# Computed Binder Replacements on an Aspergillus Bis(5'-adenosyl)-triphosphatase

## Target and Starting Design

A phenylalanine on a strand was the most distinctive residue of this site: an aromatic surface with arginines, a histidine and small nonpolar patches nearby. It belongs to the target, bis(5'-adenosyl)-triphosphatase from Aspergillus, studied here as a sequence that may be only one domain of the protein. Every structure and every ranking below was computed; nothing was tested at the bench.

Target sequence: MSAAVKGAQIYFGPFLVTSQVFHITPLSFALVNLKPILPGHVLVSPRRRVPRVADLTAAETADLFLTVQRVGRMVERVYGASSLNIAVQDGPEAGQSVAHVHTHIIPRKRADLDLSLIPL

Starting binder sequence: EDYEYEVEEVDYDDIKKDHNPGDYELLGKEKIYKLMDILKDVLEKLRVDYEDDEGLYIFQSKKDKNRFIVVDDKNDKIYKIKVKKK

In silico complex, binder last:
Amino acid sequence: MSAAVKGAQIYFGPFLVTSQVFHITPLSFALVNLKPILPGHVLVSPRRRVPRVADLTAAETADLFLTVQRVGRMVERVYGASSLNIAVQDGPEAGQSVAHVHTHIIPRKRADLDLSLIPL
Amino acid sequence: EDYEYEVEEVDYDDIKKDHNPGDYELLGKEKIYKLMDILKDVLEKLRVDYEDDEGLYIFQSKKDKNRFIVVDDKNDKIYKIKVKKK
């Protein structure tokens, strides 16, 4: 555990990720991705460990997507991107490897990857 | 420790013109905590709320660990900061 990190502990699934967090709202958080596909690839998740989008409350859904909107605009602009992929793999058959809702935000520029599909 | 700072207020067009996107790393809380003894004084002078959880974003240059971009979204300000140890 990093002794340098203060405040409430934040978990992503079973993993303590407080050290990776850069944005916290009442119901959501954003964290840097340890294995980014492209520069600025970040994640946004509800603070409650909820595995599926359908199980989010209305308040959680609103807070989550407002957080996605704010963080997405920031990373798009700082990384000089012209577009974003915003993607949720909702359930294991869609490629969800951690049973905790998380939205990928990936800044995109012309010719950065050949495909419109993102290999999450 | 005593530090000197070169501070430039910029906008997103300045960042886009001056940098490749991958030159800067967005920092999580652990790295920010470790750097706060370097950055606290300049952020206080700029009246940046360095404890803001919702609108403060700090980037560090991969090429020069003494160079930072600070986005203060609360006040719609962006700073480029270079730190030099006295």
């Amino acid at each position: 555990m990093s002794a340098a990190v203060k405040g409430a502990q934040i978990y992503f699934g079973p993993f303590l990720v407080t050290s990776q967090v850069f944005h916290i709202t009442p119901l959501s958080f954003a964290l840097v991705n340890l294995k980014p596909i492209l520069p600025g690839h970040v994640l946004v998740s509800p603070r409650r460990r909820v595995p599926r989008v359908a199980d989010l409350t209305a308040a959680e859904t609103a807070d989550l997507f407002l957080t996605v909107q704010r963080v997405g605009r920031m990373v798009e602009r700082v990384y000089g991107a012209s577009s974003l992929n915003i993607a949720v793999q909702d359930g294991p058959e869609a490629g969800q490897s951690v049973a905790h809702v998380h939205t990928h935000i990936i800044p995109r520029k012309r010719a950065d990857l050949d495909l419109s599909l993102i290999p999450l | 420790e005593d530090y000197e700072y070169e501070v430039e207020e910029v906008d997103y067009d300045d960042i886009k013109k001056d940098h490749n996107p991958g030159d800067y790393e967005l920092l999580g809380k652990e790295k920010i905590y470790k750097l706060m003894d370097i950055l606290k004084d300049v952020l206080e002078k700029l009246r940046v709320d360095y404890e803001d959880d919702e609108g403060l974003y700090i980037f560090q240059s991969k090429k020069d660990k003494n160079r930072f971009i600070v986005v203060d979204d609360k006040n719609d300000k962006i700073y480029k900061i270079k730190v030099k140890k006295k």

The phenylalanine is the target's F22. In the starting complex, the binder's L26 and Y57 both rested against it, and L26 also reached the target's V32. Y57 touched the target's H23 and M74 as well, with a hydrogen bond to H23. Binder F59 lay against M74, V78 and Y79 of the target, and Y12 met R77 and V78. Two binder acids, E54 and D73, formed salt bridges with the target's R70. Binder helix 2, through K29 and E30, ran beside target residues S19 to I24. The starting design was the first template.

## Y24->F and D73->T

The mutant carrying Y24->F and D73->T ranked worse, and the template was kept. Y24, on binder strand 2, had made a backbone hydrogen bond to the target's Y79; F24 was left with only slight contact there. D73, in a loop, had paired with the target's R70, whereas T73 touched M74 instead. Losing a negative charge opposite an arginine plausibly contributed, though the two replacements were not separated.

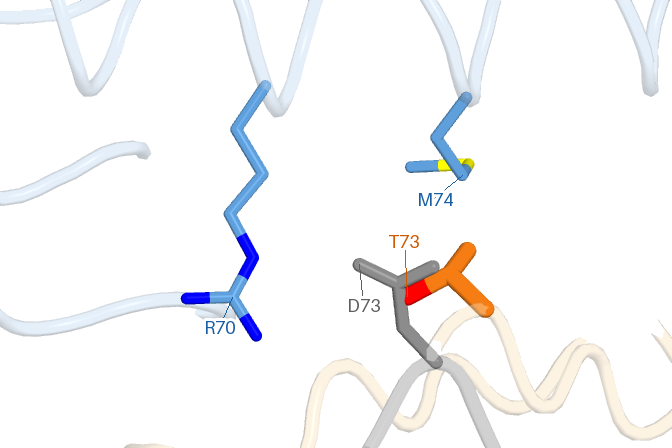
Close-up of D73->T with the target's R70 and M74; the old side chain is gray, the new one orange and the target's residues blue. The close-ups each come from a single predicted structure, whose polar contacts are dashed; the text goes by what most predictions agree on, which may be fewer bonds.

## E30->G and Y33->S

With E30->G and Y33->S, predicted affinity was about unchanged, and the template stayed as it was. Both positions lie on binder helix 2. E30 had touched the target's V5 and S19 and shared a backbone hydrogen bond with S19; G30 made only faint contacts. Y33 had covered A4 and V5, which S33 no longer reached. Elsewhere, binder E51 gained contact with the target's M1, and D53 gained a hydrogen bond to S2. These gains may have offset the losses.

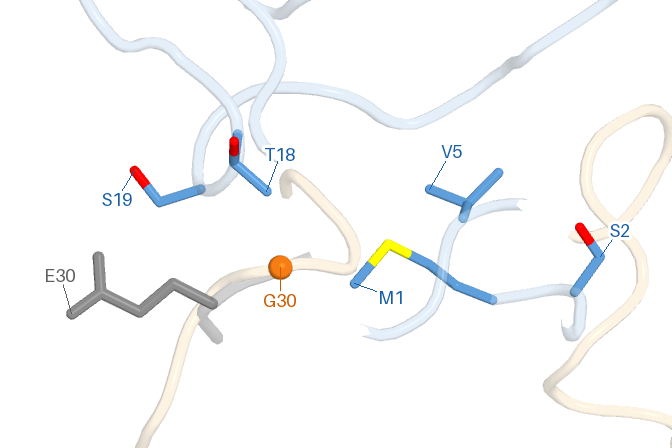
Close-up of E30->G with the target's M1, S2, V5, T18 and S19.

## Y12->P, L27->F, K29->Y and Y33->S

The mutant combining Y12->P, L27->F, K29->Y and Y33->S ranked level with the template, which was retained. P12 kept contact with the target's R77 but not V78, F27 touched F22 as lightly as L27 had, and S33 again lost A4 and V5. Y29 held the backbone hydrogen bond with the target's V21, spread across V21 to I24, and added side-chain hydrogen bonds to the backbone of H23 and I24. An aromatic residue with a polar group seems compatible with this mixed surface, and its contacts may have balanced the losses.

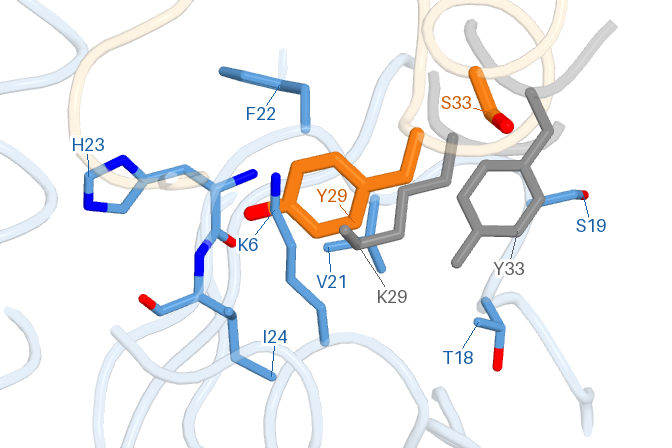
Close-up of K29->Y and Y33->S with the target's K6, T18, S19, V21, F22, H23 and I24.

## L26->W and F59->Y

L26->W and F59->Y together gave a large predicted loss, so the template did not change. The computed binder moved to another part of the target. W26 no longer met F22 and V32; it sat among P51, R52, P92, Q96, S97, V98 and A99. Y59 left M74, V78 and Y79 for P14, F15 and V98, with a side-chain hydrogen bond to the backbone of A99. Tryptophan's bulk may have been poorly suited to the original site at position 26, but the pair cannot assign the cause.

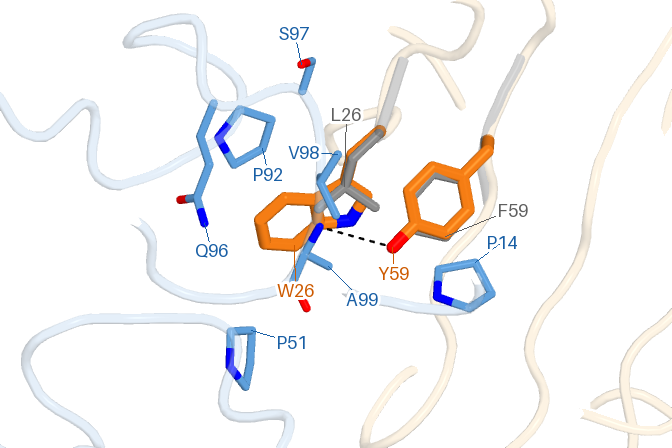
Close-up of L26->W and F59->Y, with the old binder laid onto the new pose and the target's P14, P51, P92, Q96, S97, V98 and A99.

## K16->A, L26->Y, E30->Q and D53->N

The mutant with K16->A, L26->Y, E30->Q and D53->N ranked far worse and was not carried forward. In the template, K16 lightly touched the target's G80, L26 covered F22 and V32, E30 met V5 and S19, and D53 shared a backbone hydrogen bond with I24. The modelled complex did not settle into a dependable arrangement, so no new contacts could be compared. Which replacement was responsible remains unknown.

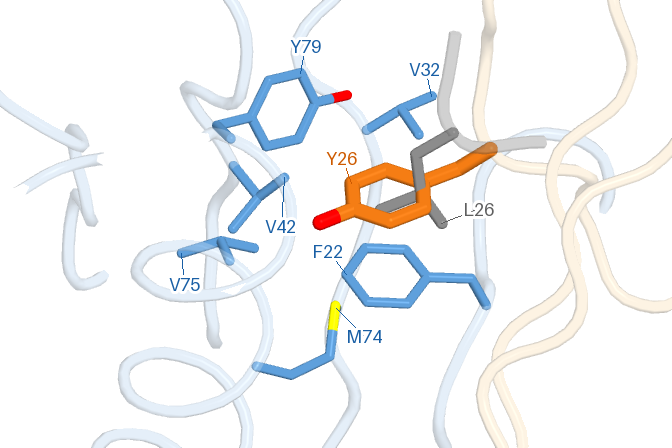
Close-up of L26->Y with the target's F22, V32, V42, M74, V75 and Y79.

## L26->F and E54->R

L26->F with E54->R is expected to reduce affinity, and the template was left in place. F26 kept the target's F22 and V32 and added V42 and M74. At position 54, in a binder loop, the salt bridge with the target's R70 disappeared, along with backbone hydrogen bonds to H23 and R70; R54 had only marginal contact with I24 and R70. Placing one arginine near another exchanges attraction for repulsion, a likely part of the loss despite the broader contact of F26.

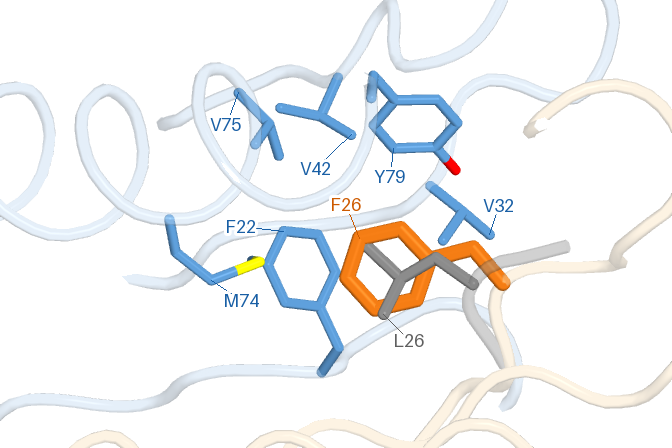
Close-up of L26->F with the target's F22, V32, V42, M74, V75 and Y79.

## P21->A, L26->I, E54->T and F59->T

Predicted affinity was lower for the mutant with P21->A, L26->I, E54->T and F59->T, and the template was kept. A21 held the target's Y79 but lost K109. I26 retained F22 and V32 while adding M74 and Y79. T54 gave up the salt bridge with R70, and T59 kept only a trace of contact with V78 where F59 had covered M74, V78 and Y79. Less nonpolar surface at position 59 and a missing charge at 54 may both have mattered, even though binder D76 gained a salt bridge with the target's R73.

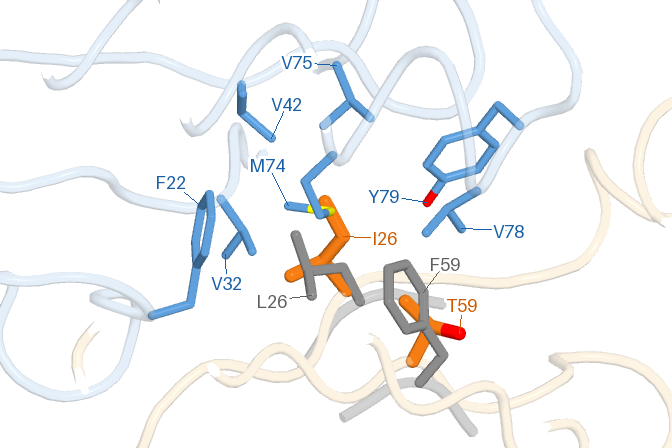
Close-up of L26->I and F59->T with the target's F22, V32, V42, M74, V75, V78 and Y79.

## G22->D and G28->S

The mutant carrying G22->D and G28->S ranked better and became the new template. Both glycines sat in binder loops and had only grazed the target. D22 gained contact with the target's P39 and a salt bridge with K109. S28 gained a side-chain hydrogen bond to the backbone of S19 and contact with Q20. Binder K29 lost contact with V21 and I24 but gained F22. Adding polar side chains where glycine had none plausibly helped, though the two were tried only as a pair.

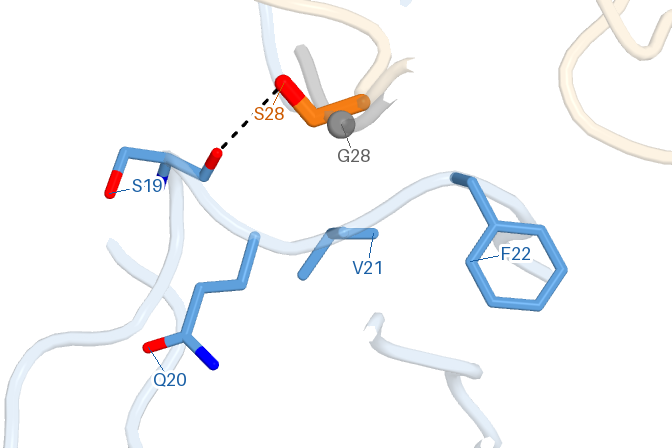
Close-up of G28->S with the target's S19, Q20, V21 and F22.

## L26->F and G55->W

Against the new template, L26->F with G55->W ranked worse, and neither replacement was carried forward. F26 again kept the target's F22 and V32 and added V42 and M74. W55, in a binder loop, met R70, which G55 had only grazed. Meanwhile D22 lost both P39 and its salt bridge with K109, and Y12 lost V78. The new aromatic contacts may not have repaid those losses.

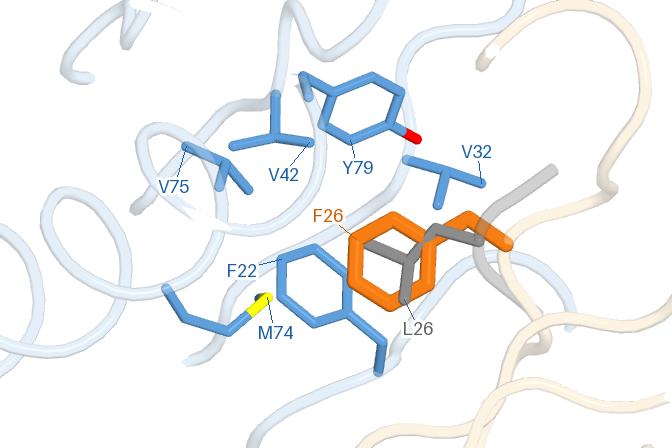
Close-up of L26->F with the target's F22, V32, V42, M74, V75 and Y79.

## L26->D, L27->H, Y33->L and D53->T

L26->D, L27->H, Y33->L and D53->T together produced a large predicted loss, leaving the template unchanged. L26 had covered the target's F22 and V32, Y33 had met M1 and V5, and D53 had touched S2 and I24 while sharing a backbone hydrogen bond with I24. No reliable placement of the mutant emerged, so its contacts cannot be read. A charged aspartate is a poor match for nonpolar F22 and V32, which may account for part of the result.

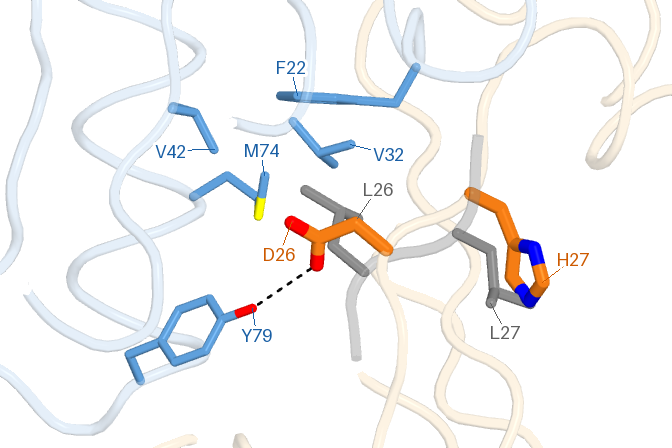
Close-up of L26->D and L27->H with the target's F22, V32, V42, M74 and Y79.

## Y12->E, P21->Y, E51->Y and Y57->L

The mutant with Y12->E, P21->Y, E51->Y and Y57->L ranked far worse, and the template stood. E12 made no lasting contact with the target, although Y12 had met R77 and V78. Y21 and Y51 were only marginally engaged. On binder strand 3, L57 kept the target's F22 and M74 but lost H23 and the hydrogen bond to it. D53 also lost its contacts with S2 and I24. Leucine cannot replace tyrosine's polar group, one probable cost among several.

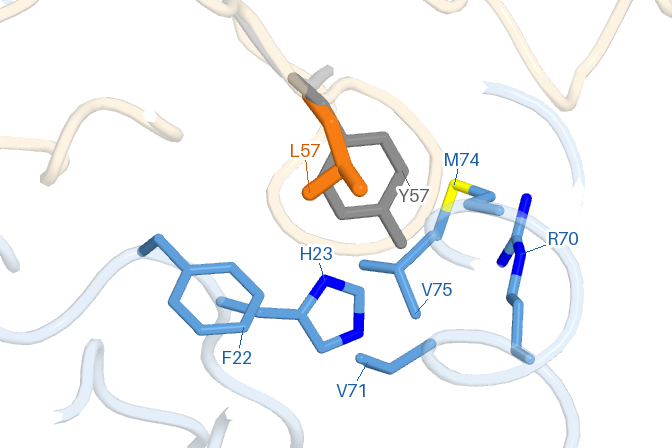
Close-up of Y57->L with the target's F22, H23, R70, V71, M74 and V75.

## P21->F, E51->F, D53->Y and L56->V

P21->F, E51->F, D53->Y and L56->V are together expected to reduce affinity; the template was retained. F21 shifted from the target's Y79 to V78. F51 lost M1, including a side-chain hydrogen bond to its backbone. Y53 still touched I24 but lost S2 and the backbone hydrogen bond with I24, and V56 made no stable contact. D22's salt bridge with K109 also vanished. The polar links lost may have outweighed the added aromatic surface.

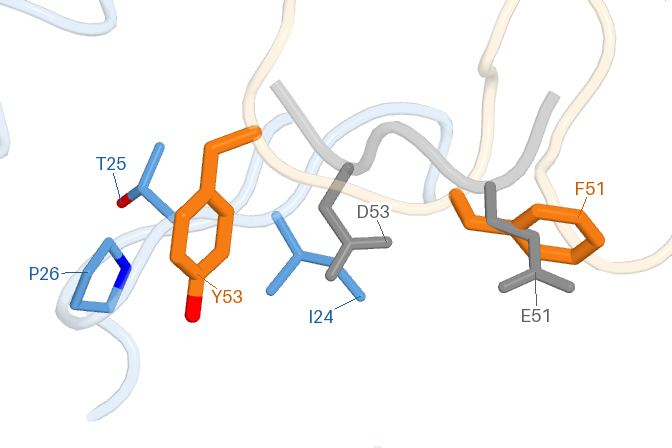
Close-up of D53->Y and E51->F, with the old binder laid onto the new pose and the target's I24, T25 and P26.

## Y12->W and K29->F

Y12->W with K29->F left predicted affinity essentially level, so the template was not replaced. W12 met the target's R77 and V78 just as Y12 had. F29 preserved the backbone hydrogen bond with V21 and widened its contact from F22 to M1, V21, F22, H23 and I24. Both positions appear to accept large aromatic side chains, but the contacts do not explain why the broader surface brought no gain.

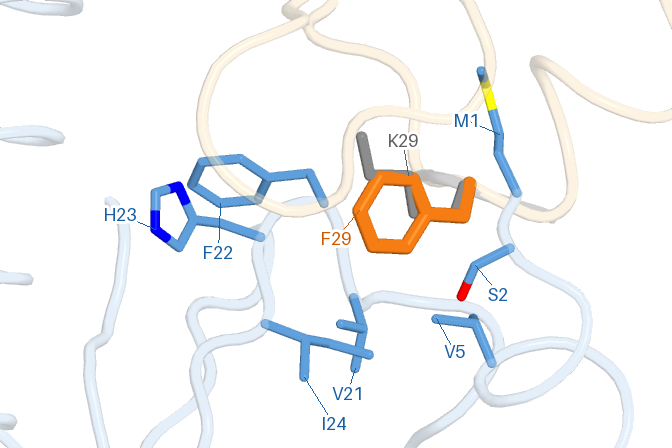
Close-up of K29->F with the target's M1, S2, V5, V21, F22, H23 and I24.

## L26->Y and L56->M

The mutant with L26->Y and L56->M ranked far worse and left the template unchanged. Y26 held the target's F22 and V32, reached V42, M74 and Y79, and gained a side-chain hydrogen bond to the backbone of G40. M56 lost the slight contact L56 had with F22. Elsewhere, Y12 lost V78, D22 lost its salt bridge with K109, and Y24 lost its backbone hydrogen bond to Y79. Tyrosine's greater size may have disturbed these neighbors, but its own contacts do not explain so large a drop.

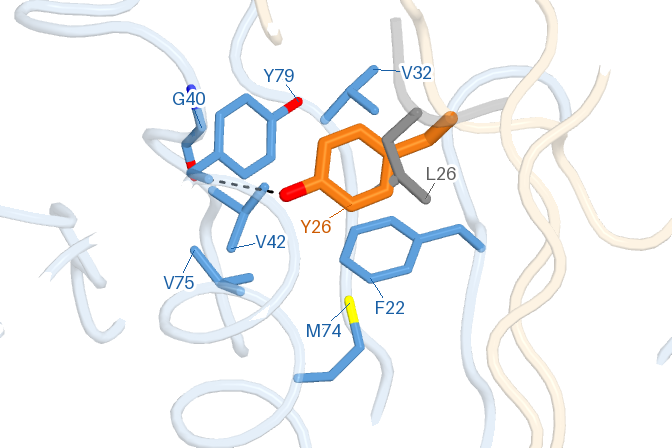
Close-up of L26->Y with the target's F22, V32, G40, V42, M74, V75 and Y79.

## E51->R and V71->A

E51->R and V71->A together caused no clear change in predicted affinity, and the template remained. E51, in a binder loop, had touched the target's M1 and hydrogen-bonded to its backbone; R51 made no lasting contact. A71, on strand 4, grazed M74 and V78 as V71 had. Binder K29 gained H23 and I24, while Y12 lost V78. The M1 contact was apparently dispensable, or its loss was offset elsewhere.

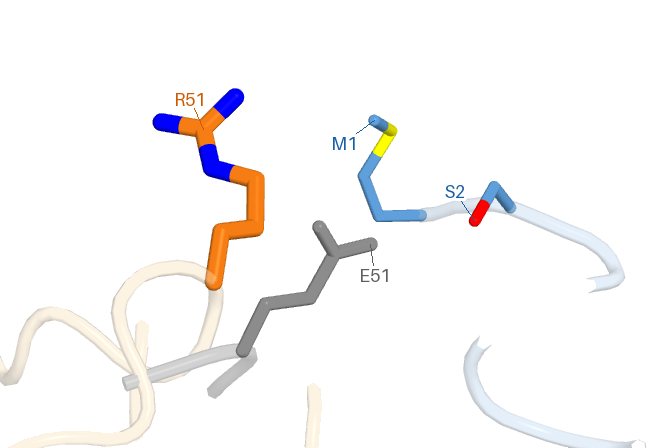
Close-up of E51->R with the target's M1 and S2.

## V7->D, D13->E, I15->L and P21->I

The mutant combining V7->D, D13->E, I15->L and P21->I ranked better and became the template. Positions 7 and 13 had no stable target contact before or after. On binder helix 1, L15 turned a slight touch on the target's V78 into fuller contact, and I21, in a loop, covered V78 as well as Y79. Binder D76 gained a salt bridge with R77, while D22 lost its own with K109. More nonpolar surface against V78 plausibly helped, but the four replacements were not tested apart.

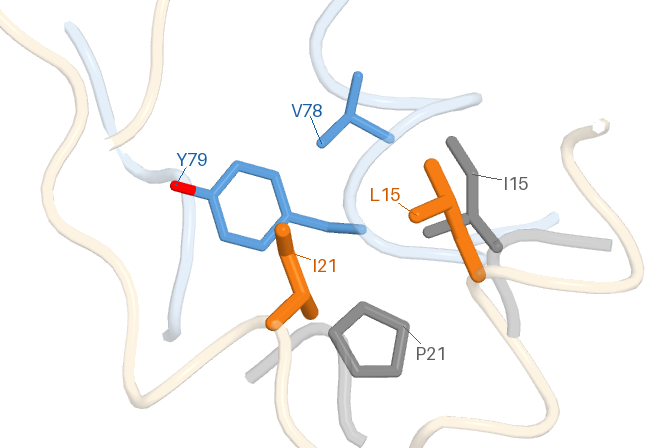
Close-up of P21->I and I15->L with the target's V78 and Y79.

## S28->E, K29->L, E54->Q and F59->W

Against this template, S28->E, K29->L, E54->Q and F59->W together gave a predicted loss, and none was kept. E28 still touched the target's S19 and Q20 but lost the hydrogen bond to the backbone of S19. L29 kept the backbone bond with V21 and broadened its nonpolar contact. Q54 exchanged the salt bridge with R70 for a hydrogen bond to the backbone of I24. W59 kept M74 and V78 and hydrogen-bonded to Y79. Neutral glutamine could not preserve the charge pairing, a plausible contributor.

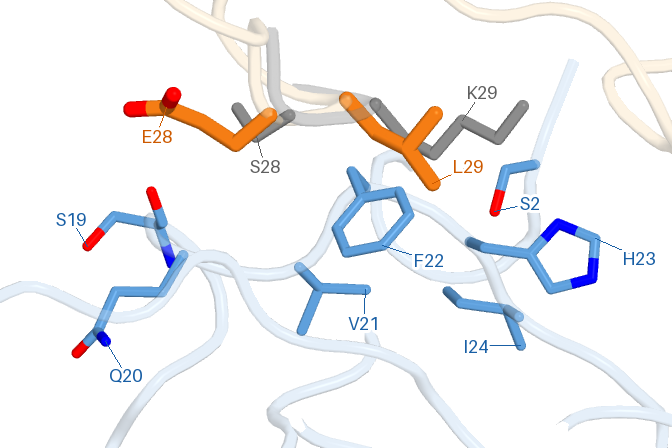
Close-up of K29->L and S28->E with the target's S2, S19, Q20, V21, F22, H23 and I24.

## S28->A, K29->N, E54->A and Y57->F

S28->A, K29->N, E54->A and Y57->F ranked worse as a set, and the template was maintained. A28 lost S19 and its hydrogen bond, keeping only Q20. N29 reproduced K29's contacts with V21 and F22. A54 had no lasting contact, so the salt bridge with the target's R70 was gone. F57 still covered F22, H23 and M74 but could not make the hydrogen bond to H23. The shared feature was lost polar bonding, a reasonable but unseparated explanation.

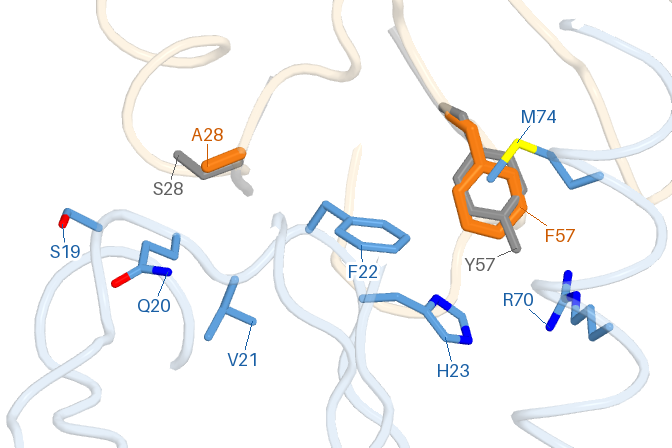
Close-up of Y57->F and S28->A with the target's S19, Q20, V21, F22, H23, R70 and M74.

## I21->L, S28->T, E54->F and Y57->F

Predicted affinity was lower with I21->L, S28->T, E54->F and Y57->F, so the template was not updated. L21 kept the target's Y79 but lost V78. T28 gained V21 and V32 yet lost the hydrogen bond to S19's backbone. F54 touched I24 and made a backbone hydrogen bond to R70, without the salt bridge. F57 again lacked the bond to H23. Extra nonpolar contact may not have compensated for the missing polar and charged links.

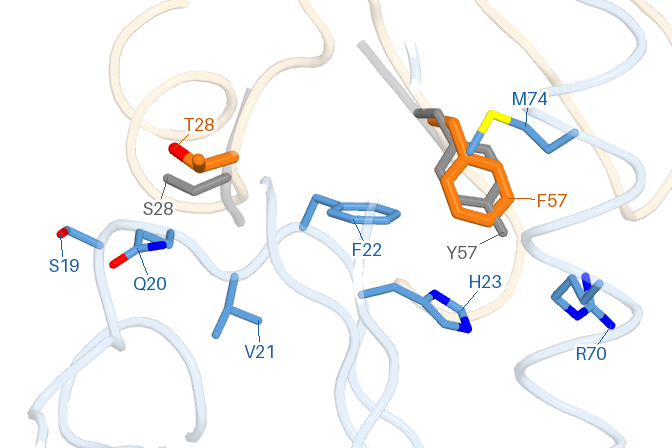
Close-up of S28->T and Y57->F with the target's S19, Q20, V21, F22, H23, R70 and M74.

## The Best-Ranked Design

The overall best was the template carrying V7->D, D13->E, I15->L, P21->I, G22->D and G28->S. It ranked better than the starting design, with a confidently predicted interface.

Final binder sequence: EDYEYEDEEVDYEDLKKDHNIDDYELLSKEKIYKLMDILKDVLEKLRVDYEDDEGLYIFQSKKDKNRFIVVDDKNDKIYKIKVKKK

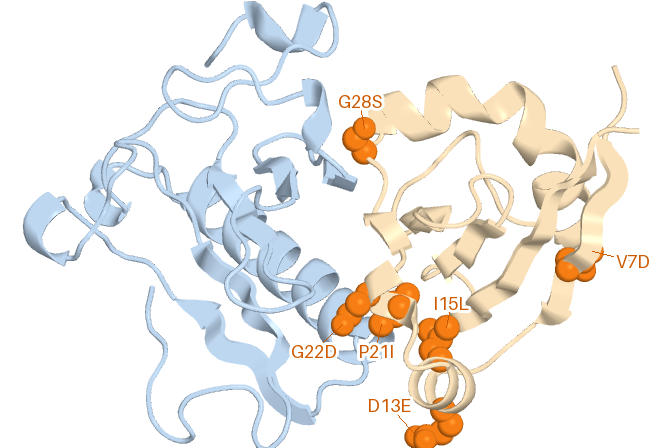
The whole final complex, with the target pale blue, the binder pale orange and the side chains that differ from the start shown as orange spheres.

## What This Target Wants from a Binder

The predictions favored a nonpolar core beside the target's F22. Leucine at binder position 26 outlasted tryptophan, tyrosine, phenylalanine, isoleucine and aspartate, although each arrived with other replacements. Additional contacts at this position did not ensure a better rank. Position 59 favored phenylalanine against M74, V78 and Y79; tyrosine, threonine and tryptophan all appeared in lower-ranked mutants, again never alone.

Polar and charged partners mattered around that core. Tyrosine at position 57 combined contact with F22, H23 and M74 with a hydrogen bond to H23, which phenylalanine and leucine lacked. Glutamate at position 54 paired with R70, and every mutant without it ranked worse. Serine at position 28 was favored for its link to the backbone of S19; glutamate, alanine and threonine lost that link. Accompanying replacements leave the individual value of each residue uncertain.

Along V78 and Y79, the best-ranked design used leucine at position 15 and isoleucine at 21. Position 29 looked more tolerant: tyrosine and phenylalanine appeared in mutants that held level, and the backbone bond with V21 survived every replacement whose contacts could be read. Position 12 also seemed flexible, with proline and tryptophan in level-ranking mutants, though glutamate appeared in a much poorer one. Serine at position 33 was tolerated twice.

The predictions therefore favored keeping L26, E54, Y57 and F59, retaining S28, and placing modest nonpolar side chains near V78. They advised against a polar or bulky aromatic residue at position 26, and against giving up the negative charge opposite R70 for extra nonpolar contact.